The target was a bacterial PH domain-containing protein, or possibly one domain of it: MHITKVRARDVRRDKHADRVSGVLLLETESGQISLNVTAPAKEASDDALWLDALRQLRRLPEFRRDVTRITLAASALDGMCAEA

The starting antibody Fv, numbered sequentially along each chain, was: VH: QVQLQESGPGLVKPSETLSLTCTVSGGSVNSSYYEWGWIRQPPGKGLEWIGSIYLGETTSYNPSLKSRVTISVDTSKNQFSLKMNSMTAADTAVYYCARLALVLDPETKDVLGDYFDYWGQGTLVTVSS VL: QSALTQPPSVSGAPGQRVAISCTGSSANIGAREPVHWYQQLPRTAPKLLIYGGSNRPSGVPDRFSGSQSGTSASLVITGLQPEDEADYFCQSFDFSTASQVFGTGTKVTVL

Folding the sequences together gives this model.
Amino acid sequence: MHITKVRARDVRRDKHADRVSGVLLLETESGQISLNVTAPAKEASDDALWLDALRQLRRLPEFRRDVTRITLAASALDGMCAEA
Amino acid sequence: QVQLQESGPGLVKPSETLSLTCTVSGGSVNSSYYEWGWIRQPPGKGLEWIGSIYLGETTSYNPSLKSRVTISVDTSKNQFSLKMNSMTAADTAVYYCARLALVLDPETKDVLGDYFDYWGQGTLVTVSS
Amino acid sequence: QSALTQPPSVSGAPGQRVAISCTGSSANIGAREPVHWYQQLPRTAPKLLIYGGSNRPSGVPDRFSGSQSGTSASLVITGLQPEDEADYFCQSFDFSTASQVFGTGTKVTVL
């Protein structure tokens, strides 16, 4: 899987659970993938949300069978949570 | 610095449940960057990953052990625990807790790996009738 | 079947070079998963020695080096010292089982 761009949507703080959550939209060579992500509010950053997504991707059945490495284009994570 | 220490009984009867606890100091069990794992080593043999837990709720288990293993977190005590049912003599081993780091290259964001950077001292668990 | 395969033992005289192989599969090392190495001195916990294929943590001497290619990895010890007598384990993530897998272990003996 080669990911060319990652964008975050609906990023919000859950005050009750002290977490940040959102949706990452991953643009790949074969289409778009959407993942719900979360991180502790104290550690919430683009990298923390991406790490949460990466953990999910590494456990998907298709990757376990195909042994396809996950790769990112240069700057794929740039401006992931940028305001419009 | 982060320190991990195992605690629990050193002797377990066959068919009973092993219960071990790892106390973490110098860091939080509630982190996006770390998982908290259990590894065992039978005397004179190699290392076997048992499982790990992420953010207190997402567990991963060795498929060969999954049916009898539960890993959990107590964030108020900054501890994580292992329960393993139906112990047999084959489960006699030194049990380690360890921190699993998932690290990205700061420039490329490529995975540098999931590696165990801090280990407890280990505790011998003997299963004896 | 088994995790990562290592030779059971290697030996060398002080000052010599020894190499430890770690052979995996297309589901782990062959999928470009980084290989990590641990040193276990007698009756102690394992200690991280090499991570990300070739990186040394602070405090690890530069006579230890790692590399990986294809489905295999190698740990090389140059200038072998008596204190290097220990067990060495490789480790990688395995995509087929979503598991952390260790190598079978190699005992290094200093003659």

Every structure, gain, loss and neutral effect described here is a computational estimate rather than a measurement.

## Variant 1: positions 30, 55 and 32

What heavy-chain N30F/L55Q with light-chain R32E did to predicted binding, relative to the starting design, was essentially nothing. Heavy-chain F30 rested against target R19 and P40, which asparagine had only grazed. Light-chain E32 turned a like-charge encounter with target R69 into a salt bridge. However, heavy-chain Q55 lost leucine's contact with target P40 and its backbone hydrogen bond to R19. Gains and losses may have cancelled, and the starting sequence remained the working design.

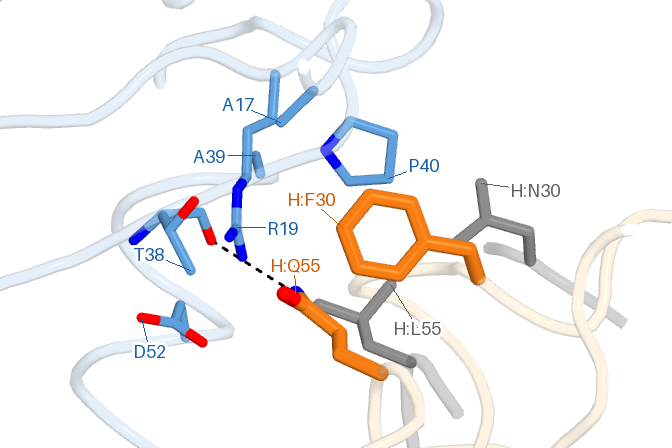
Heavy-chain L55Q and N30F near target R19, T38, P40 and D52, with old side chains gray, new ones orange and target residues blue. Only one of the repeated predictions is pictured each time, with dashes for its possible hydrogen bonds; some don't hold up in repeat predictions, and the text doesn't count them.

## Variant 2: positions 33, 31 and 32

Heavy-chain Y33I with light-chain A31W/R32D fell into the severely compromised class for predicted affinity. No reliable complex emerged, so the new contacts were unknown. Heavy-chain Y33 had lain against target E43 and L51, a span that the shorter, branched isoleucine might not cover. Tryptophan also added considerable bulk near target V67 and R69. Either could have mattered, and the variant was dropped.

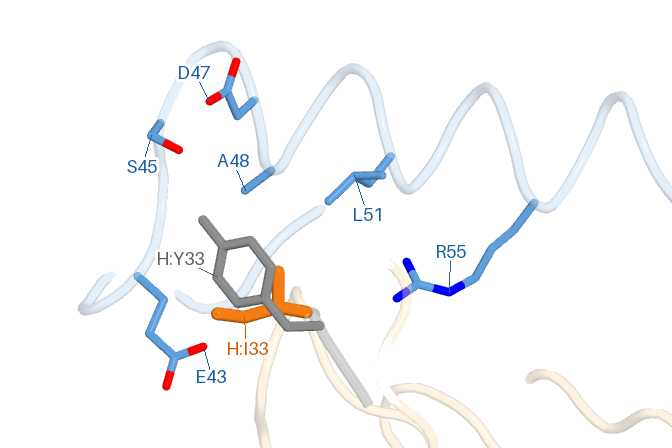
Heavy-chain Y33I with target E43, S45, A48, L51 and R55.

## Variant 3: positions 35, 54 and 27

The modelled effect of heavy-chain E35M/Y54E with light-chain A27L, judged against the working design, was a large reduction in binding. Its placement was too uncertain to read, but the old contacts offered clues. Heavy-chain E35 had formed salt bridges with target R55 and R59, which methionine cannot do. Heavy-chain Y54 had hydrogen-bonded to target D52, an acid likely to repel glutamate. Light-chain A27 had been peripheral. Nothing was kept.

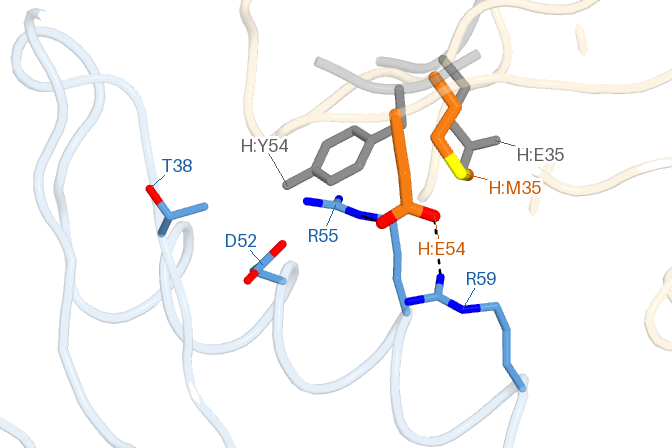
Heavy-chain Y54E and E35M with target T38, D52, R55 and R59.

## Variant 4: positions 30 and 114

The takeaway for heavy-chain N30F/D114R was that predicted binding deteriorated. F30 met target R19 and P40 as it had in variant 1, so suspicion fell mainly on the charge reversal. Heavy-chain D114 had formed a salt bridge with target R58, whereas arginine placed positive charge beside it. Light-chain F93 also lost contact with that target arginine. The working design stayed as it was.

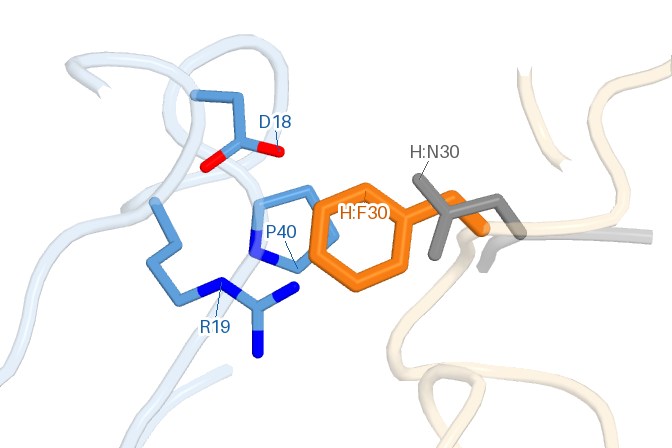
Heavy-chain N30F with target D18, R19 and P40.

## Variant 5: positions 31, 32 and 109

Heavy-chain S31T/S32K/K109F was predicted to be highly unfavorable for binding. It yielded no trustworthy arrangement and was discarded. Heavy-chain S31 had hydrogen-bonded to target E43, while S32 had nestled against target A48 and bonded through backbone atoms to E43 and R55. Lysine may have been too long for that space. Phenylalanine, meanwhile, could not reproduce the salt bridge from heavy-chain K109 to target D47.

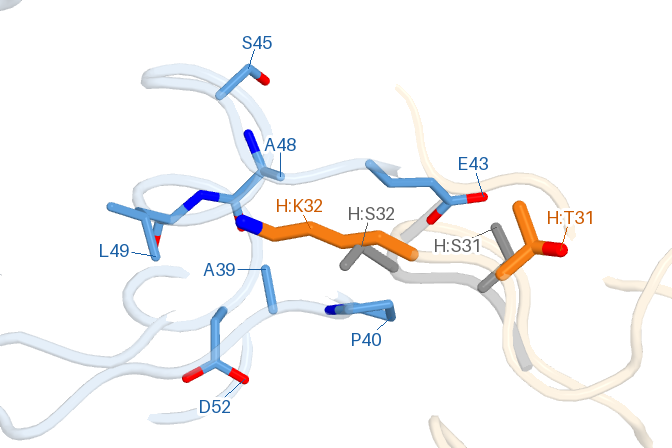
Heavy-chain S32K and S31T, laid onto the earlier design's pose, with target P40, E43, A48 and D52.

## Variant 6: positions 60, 109 and 32

Given heavy-chain S60N/K109R and light-chain R32G, the antibody was expected to bind the target better. Heavy-chain R109 preserved lysine's salt bridge to target D47 and its contact with L77. Heavy-chain N60 leaned against target R59, where serine had made a hydrogen bond. Light-chain G32 removed a positive charge beside target R69. That relief plausibly helped, although variant 1 had also removed the charge, in different company, without a net gain. This became the working design.

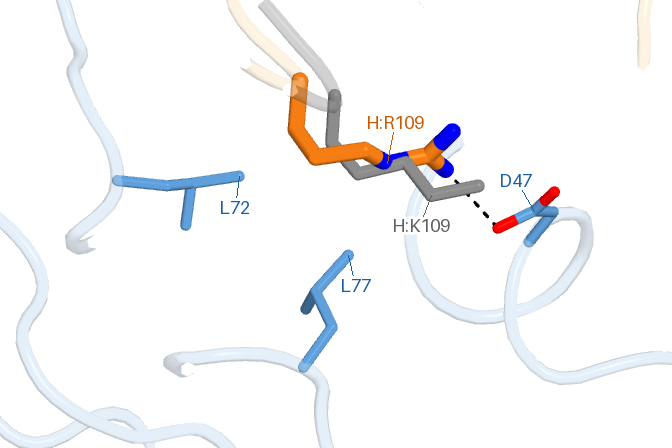
Heavy-chain K109R with target D47, L72 and L77.

## Variant 7: positions 31, 32 and 95

What heavy-chain S31R/S32T with light-chain F95W did to computed binding was to reduce it sharply. The new contacts did little to explain this. Heavy-chain R31 upgraded a hydrogen bond with target E43 to a salt bridge, and T32 added a hydrogen bond to it. Light-chain W95 stayed against target R58 but exchanged V67 for F63 and I70. The larger side chains may have displaced neighbors, since heavy-chain Y33 lost its backbone bond to target R55. The variant was set aside.

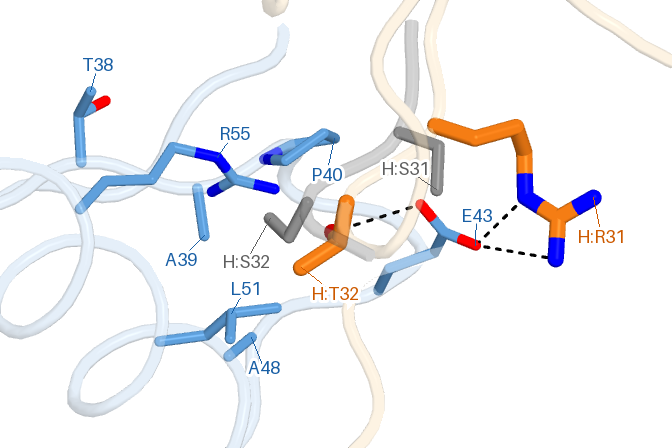
Heavy-chain S32T and S31R with target P40, E43, A48 and R55.

## Variant 8: positions 32 and 114

Heavy-chain S32A/D114E belonged in the improved class for predicted affinity. A32 retained the backbone hydrogen bonds to target E43 and R55 and touched P40 as well as A48, suggesting that a small nonpolar group suited the spot. E114, one methylene longer than aspartate, formed salt bridges with both target R58 and R59 instead of R58 alone. Some hydrogen bonds went, including those from heavy-chain S31 to target E43 and heavy-chain Y54 to target D52. Both mutations entered the working design.

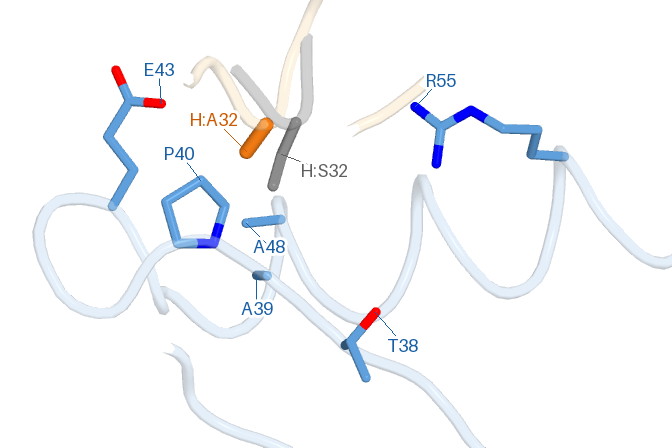
Heavy-chain S32A with target P40, E43, A48 and R55.

## Variant 9: positions 31, 55 and 95

The predicted effect of heavy-chain S31G/L55V with light-chain F95S was a reduction in binding. Heavy-chain L55 had covered target R19, T38, A39 and P40, but valine scarcely reached R19, and the salt bridge from heavy-chain E57 to that arginine vanished. Light-chain S95 touched target F63 but gave up phenylalanine's contacts with R58, R64 and V67. Heavy-chain G31 remained marginal, like the serine. Lost hydrophobic coverage was the likely cost, and none of the mutations was retained.

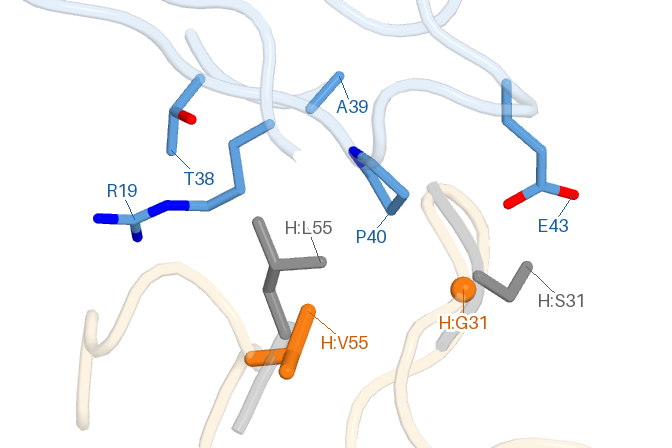
Heavy-chain L55V and S31G with target R19, T38, A39, P40 and E43.

## Variant 10: positions 30, 56 and 95

For heavy-chain N30D/G56V with light-chain F95L, the upshot was that modelled binding improved. Heavy-chain D30 traded contact with target P40 for a salt bridge to R19, which V56 only brushed. Light-chain L95 left target R58 and R64 to lie along V67, T68 and R69, keeping a sizeable hydrophobic group against that loop. Heavy-chain Y54 also regained its hydrogen bond to target D52. Charge pairing and fit may both have contributed, and the variant became the working design.

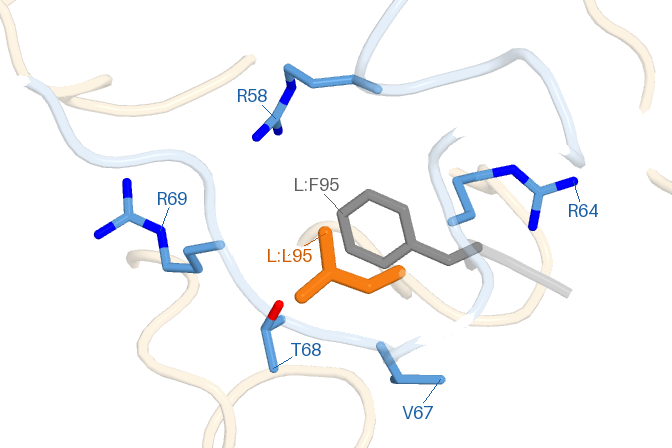
Light-chain F95L with target R58, R64, V67, T68 and R69.

## Variant 11: positions 54, 111 and 96

Heavy-chain Y54I/V111Y with light-chain S96T was computed to be unfavorable for binding. Heavy-chain I54 still touched target R55 but had no hydroxyl to offer D52. Heavy-chain Y111 kept target L54 and gained a hydrogen bond to R58, yet lost valine's backbone bond to R69. Light-chain T96 surrendered serine's backbone bond to target R64 and its contact with V67. These losses apparently outweighed the gains, so the working design was unchanged.

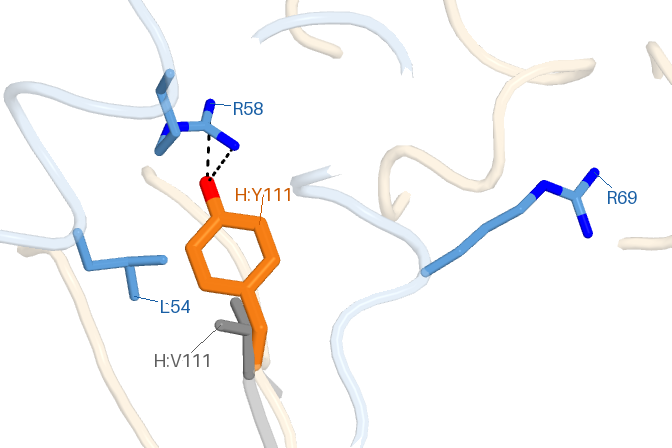
Heavy-chain V111Y with target L54, R58 and R69.

## Variant 12: positions 101, 115 and 55

With heavy-chain A101Q/Y115L and light-chain N55Y, the antibody was expected to bind much as before. None of these positions touched the target consistently, before or after mutation, and contacts elsewhere shifted without net benefit. Lying in a CDR loop did not make a residue part of the interface. The mutations were not carried forward.

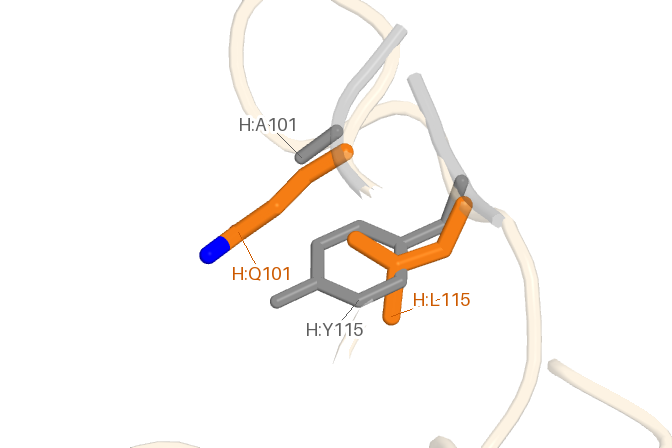
Heavy-chain A101Q and Y115L, with no target residue near enough to be drawn.

## Variant 13: positions 30 and 111

What heavy-chain D30S/V111P did to predicted binding was to weaken it. Neutral S30 lost the salt bridge to target R19. P111 still touched target L54, but the backbone hydrogen bond to R69 disappeared, perhaps because proline constrains the backbone and has no amide hydrogen. Either loss could have accounted for the decline, and the variant was dropped.

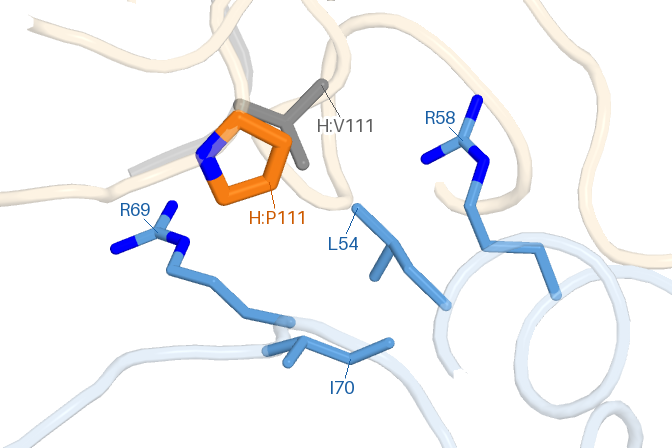
Heavy-chain V111P with target L54, R58, R69 and I70.

## Variant 14: positions 31, 54 and 31

Heavy-chain S31P/Y54N with light-chain A31P landed in the severely compromised class for computed affinity. Heavy-chain P31 lost serine's hydrogen bond to target E43. Heavy-chain N54, though polar, seemed too short to engage target D52 and R55 as tyrosine had. The salt bridge from heavy-chain D30 to target R19 also broke, possibly because the adjacent proline reshaped the loop. Light-chain P31 stayed at the fringe, like alanine. The working design stood.

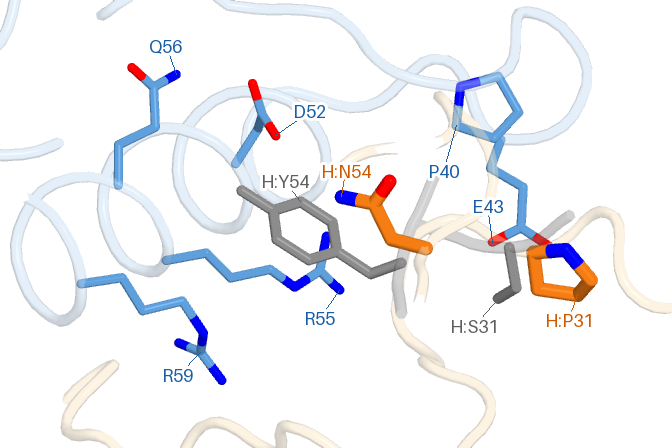
Heavy-chain Y54N and S31P with target P40, E43, D52 and R55.

## Variant 15: positions 31, 55 and 96

The expected effect of heavy-chain S31H/L55Q with light-chain S96L was a reduction in binding. Heavy-chain H31 kept the hydrogen bond to target E43. Heavy-chain Q55 gained hydrogen bonds to target R19 and the T38 backbone but lost leucine's contacts with P40 and D52. Light-chain L96 held its backbone bond to target R64 while leaving V67. The new polar contacts may not have repaid the lost packing, and the variant was not adopted.

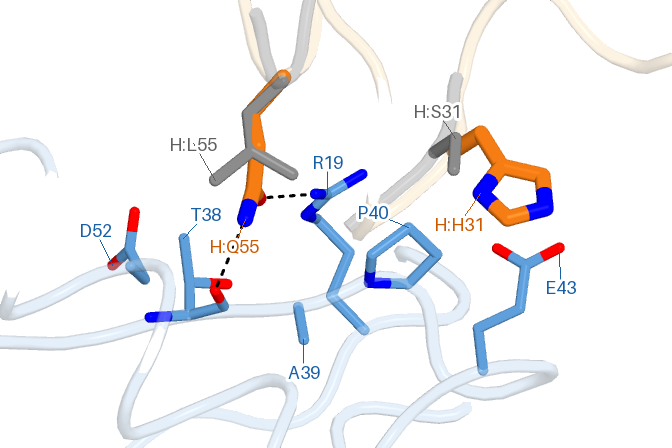
Heavy-chain L55Q and S31H with target R19, T38, P40, E43 and D52.

## What the predictions favored

The best design was variant 10, predicted to bind far better than the start, with a confidently modelled interface. It carried heavy-chain N30D/S32A/G56V/S60N/K109R/D114E and light-chain R32G/F95L.

Its sequence was: VH: QVQLQESGPGLVKPSETLSLTCTVSGGSVDSAYYEWGWIRQPPGKGLEWIGSIYLVETTNYNPSLKSRVTISVDTSKNQFSLKMNSMTAADTAVYYCARLALVLDPETRDVLGEYFDYWGQGTLVTVSS VL: QSALTQPPSVSGAPGQRVAISCTGSSANIGAGEPVHWYQQLPRTAPKLLIYGGSNRPSGVPDRFSGSQSGTSASLVITGLQPEDEADYFCQSFDLSTASQVFGTGTKVTVL

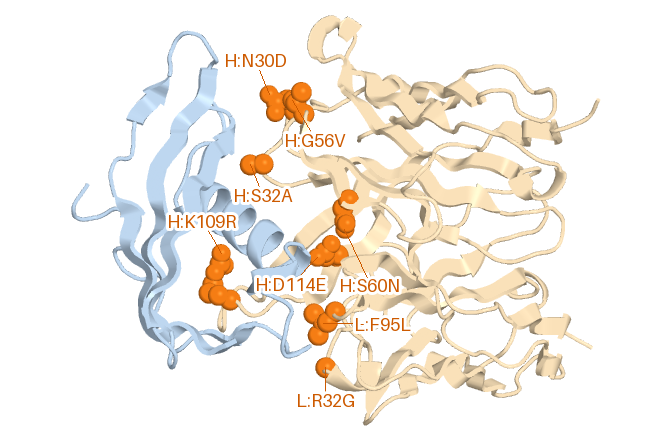
The final complex, with the target pale blue, the antibody pale orange and side chains that differ from the start shown as orange spheres.

No mutation was tested alone, so preferences at individual positions remained inferences. The predictions favored acids facing the target's arginines: heavy-chain E35 and E114 for the helical cluster of R55, R58 and R59, heavy-chain D30 for R19, and light-chain E33 for R58 and R69. Target D47 was matched by a base at heavy-chain 109.

Shape mattered as well. The models favored small residues at heavy-chain 31 and 32 beside target E43, and tyrosines at heavy-chain 33 and 54 to combine packing with hydrogen bonding. Aliphatic side chains served elsewhere: heavy-chain L55 against target T38 and P40, heavy-chain L102, L104 and V111 against target L51 and L54, and light-chain L95 along target V67 to R69.

The predictions argued against positive charge beside target R58 or R69, bulk at heavy-chain 31 and 32, replacing either tyrosine, and shrinking heavy-chain 55 or light-chain 95 to valine or serine respectively. They also disfavored changes that cost the backbone hydrogen bonds of heavy-chain V111 and light-chain S96 to the target's R64–R69 loop.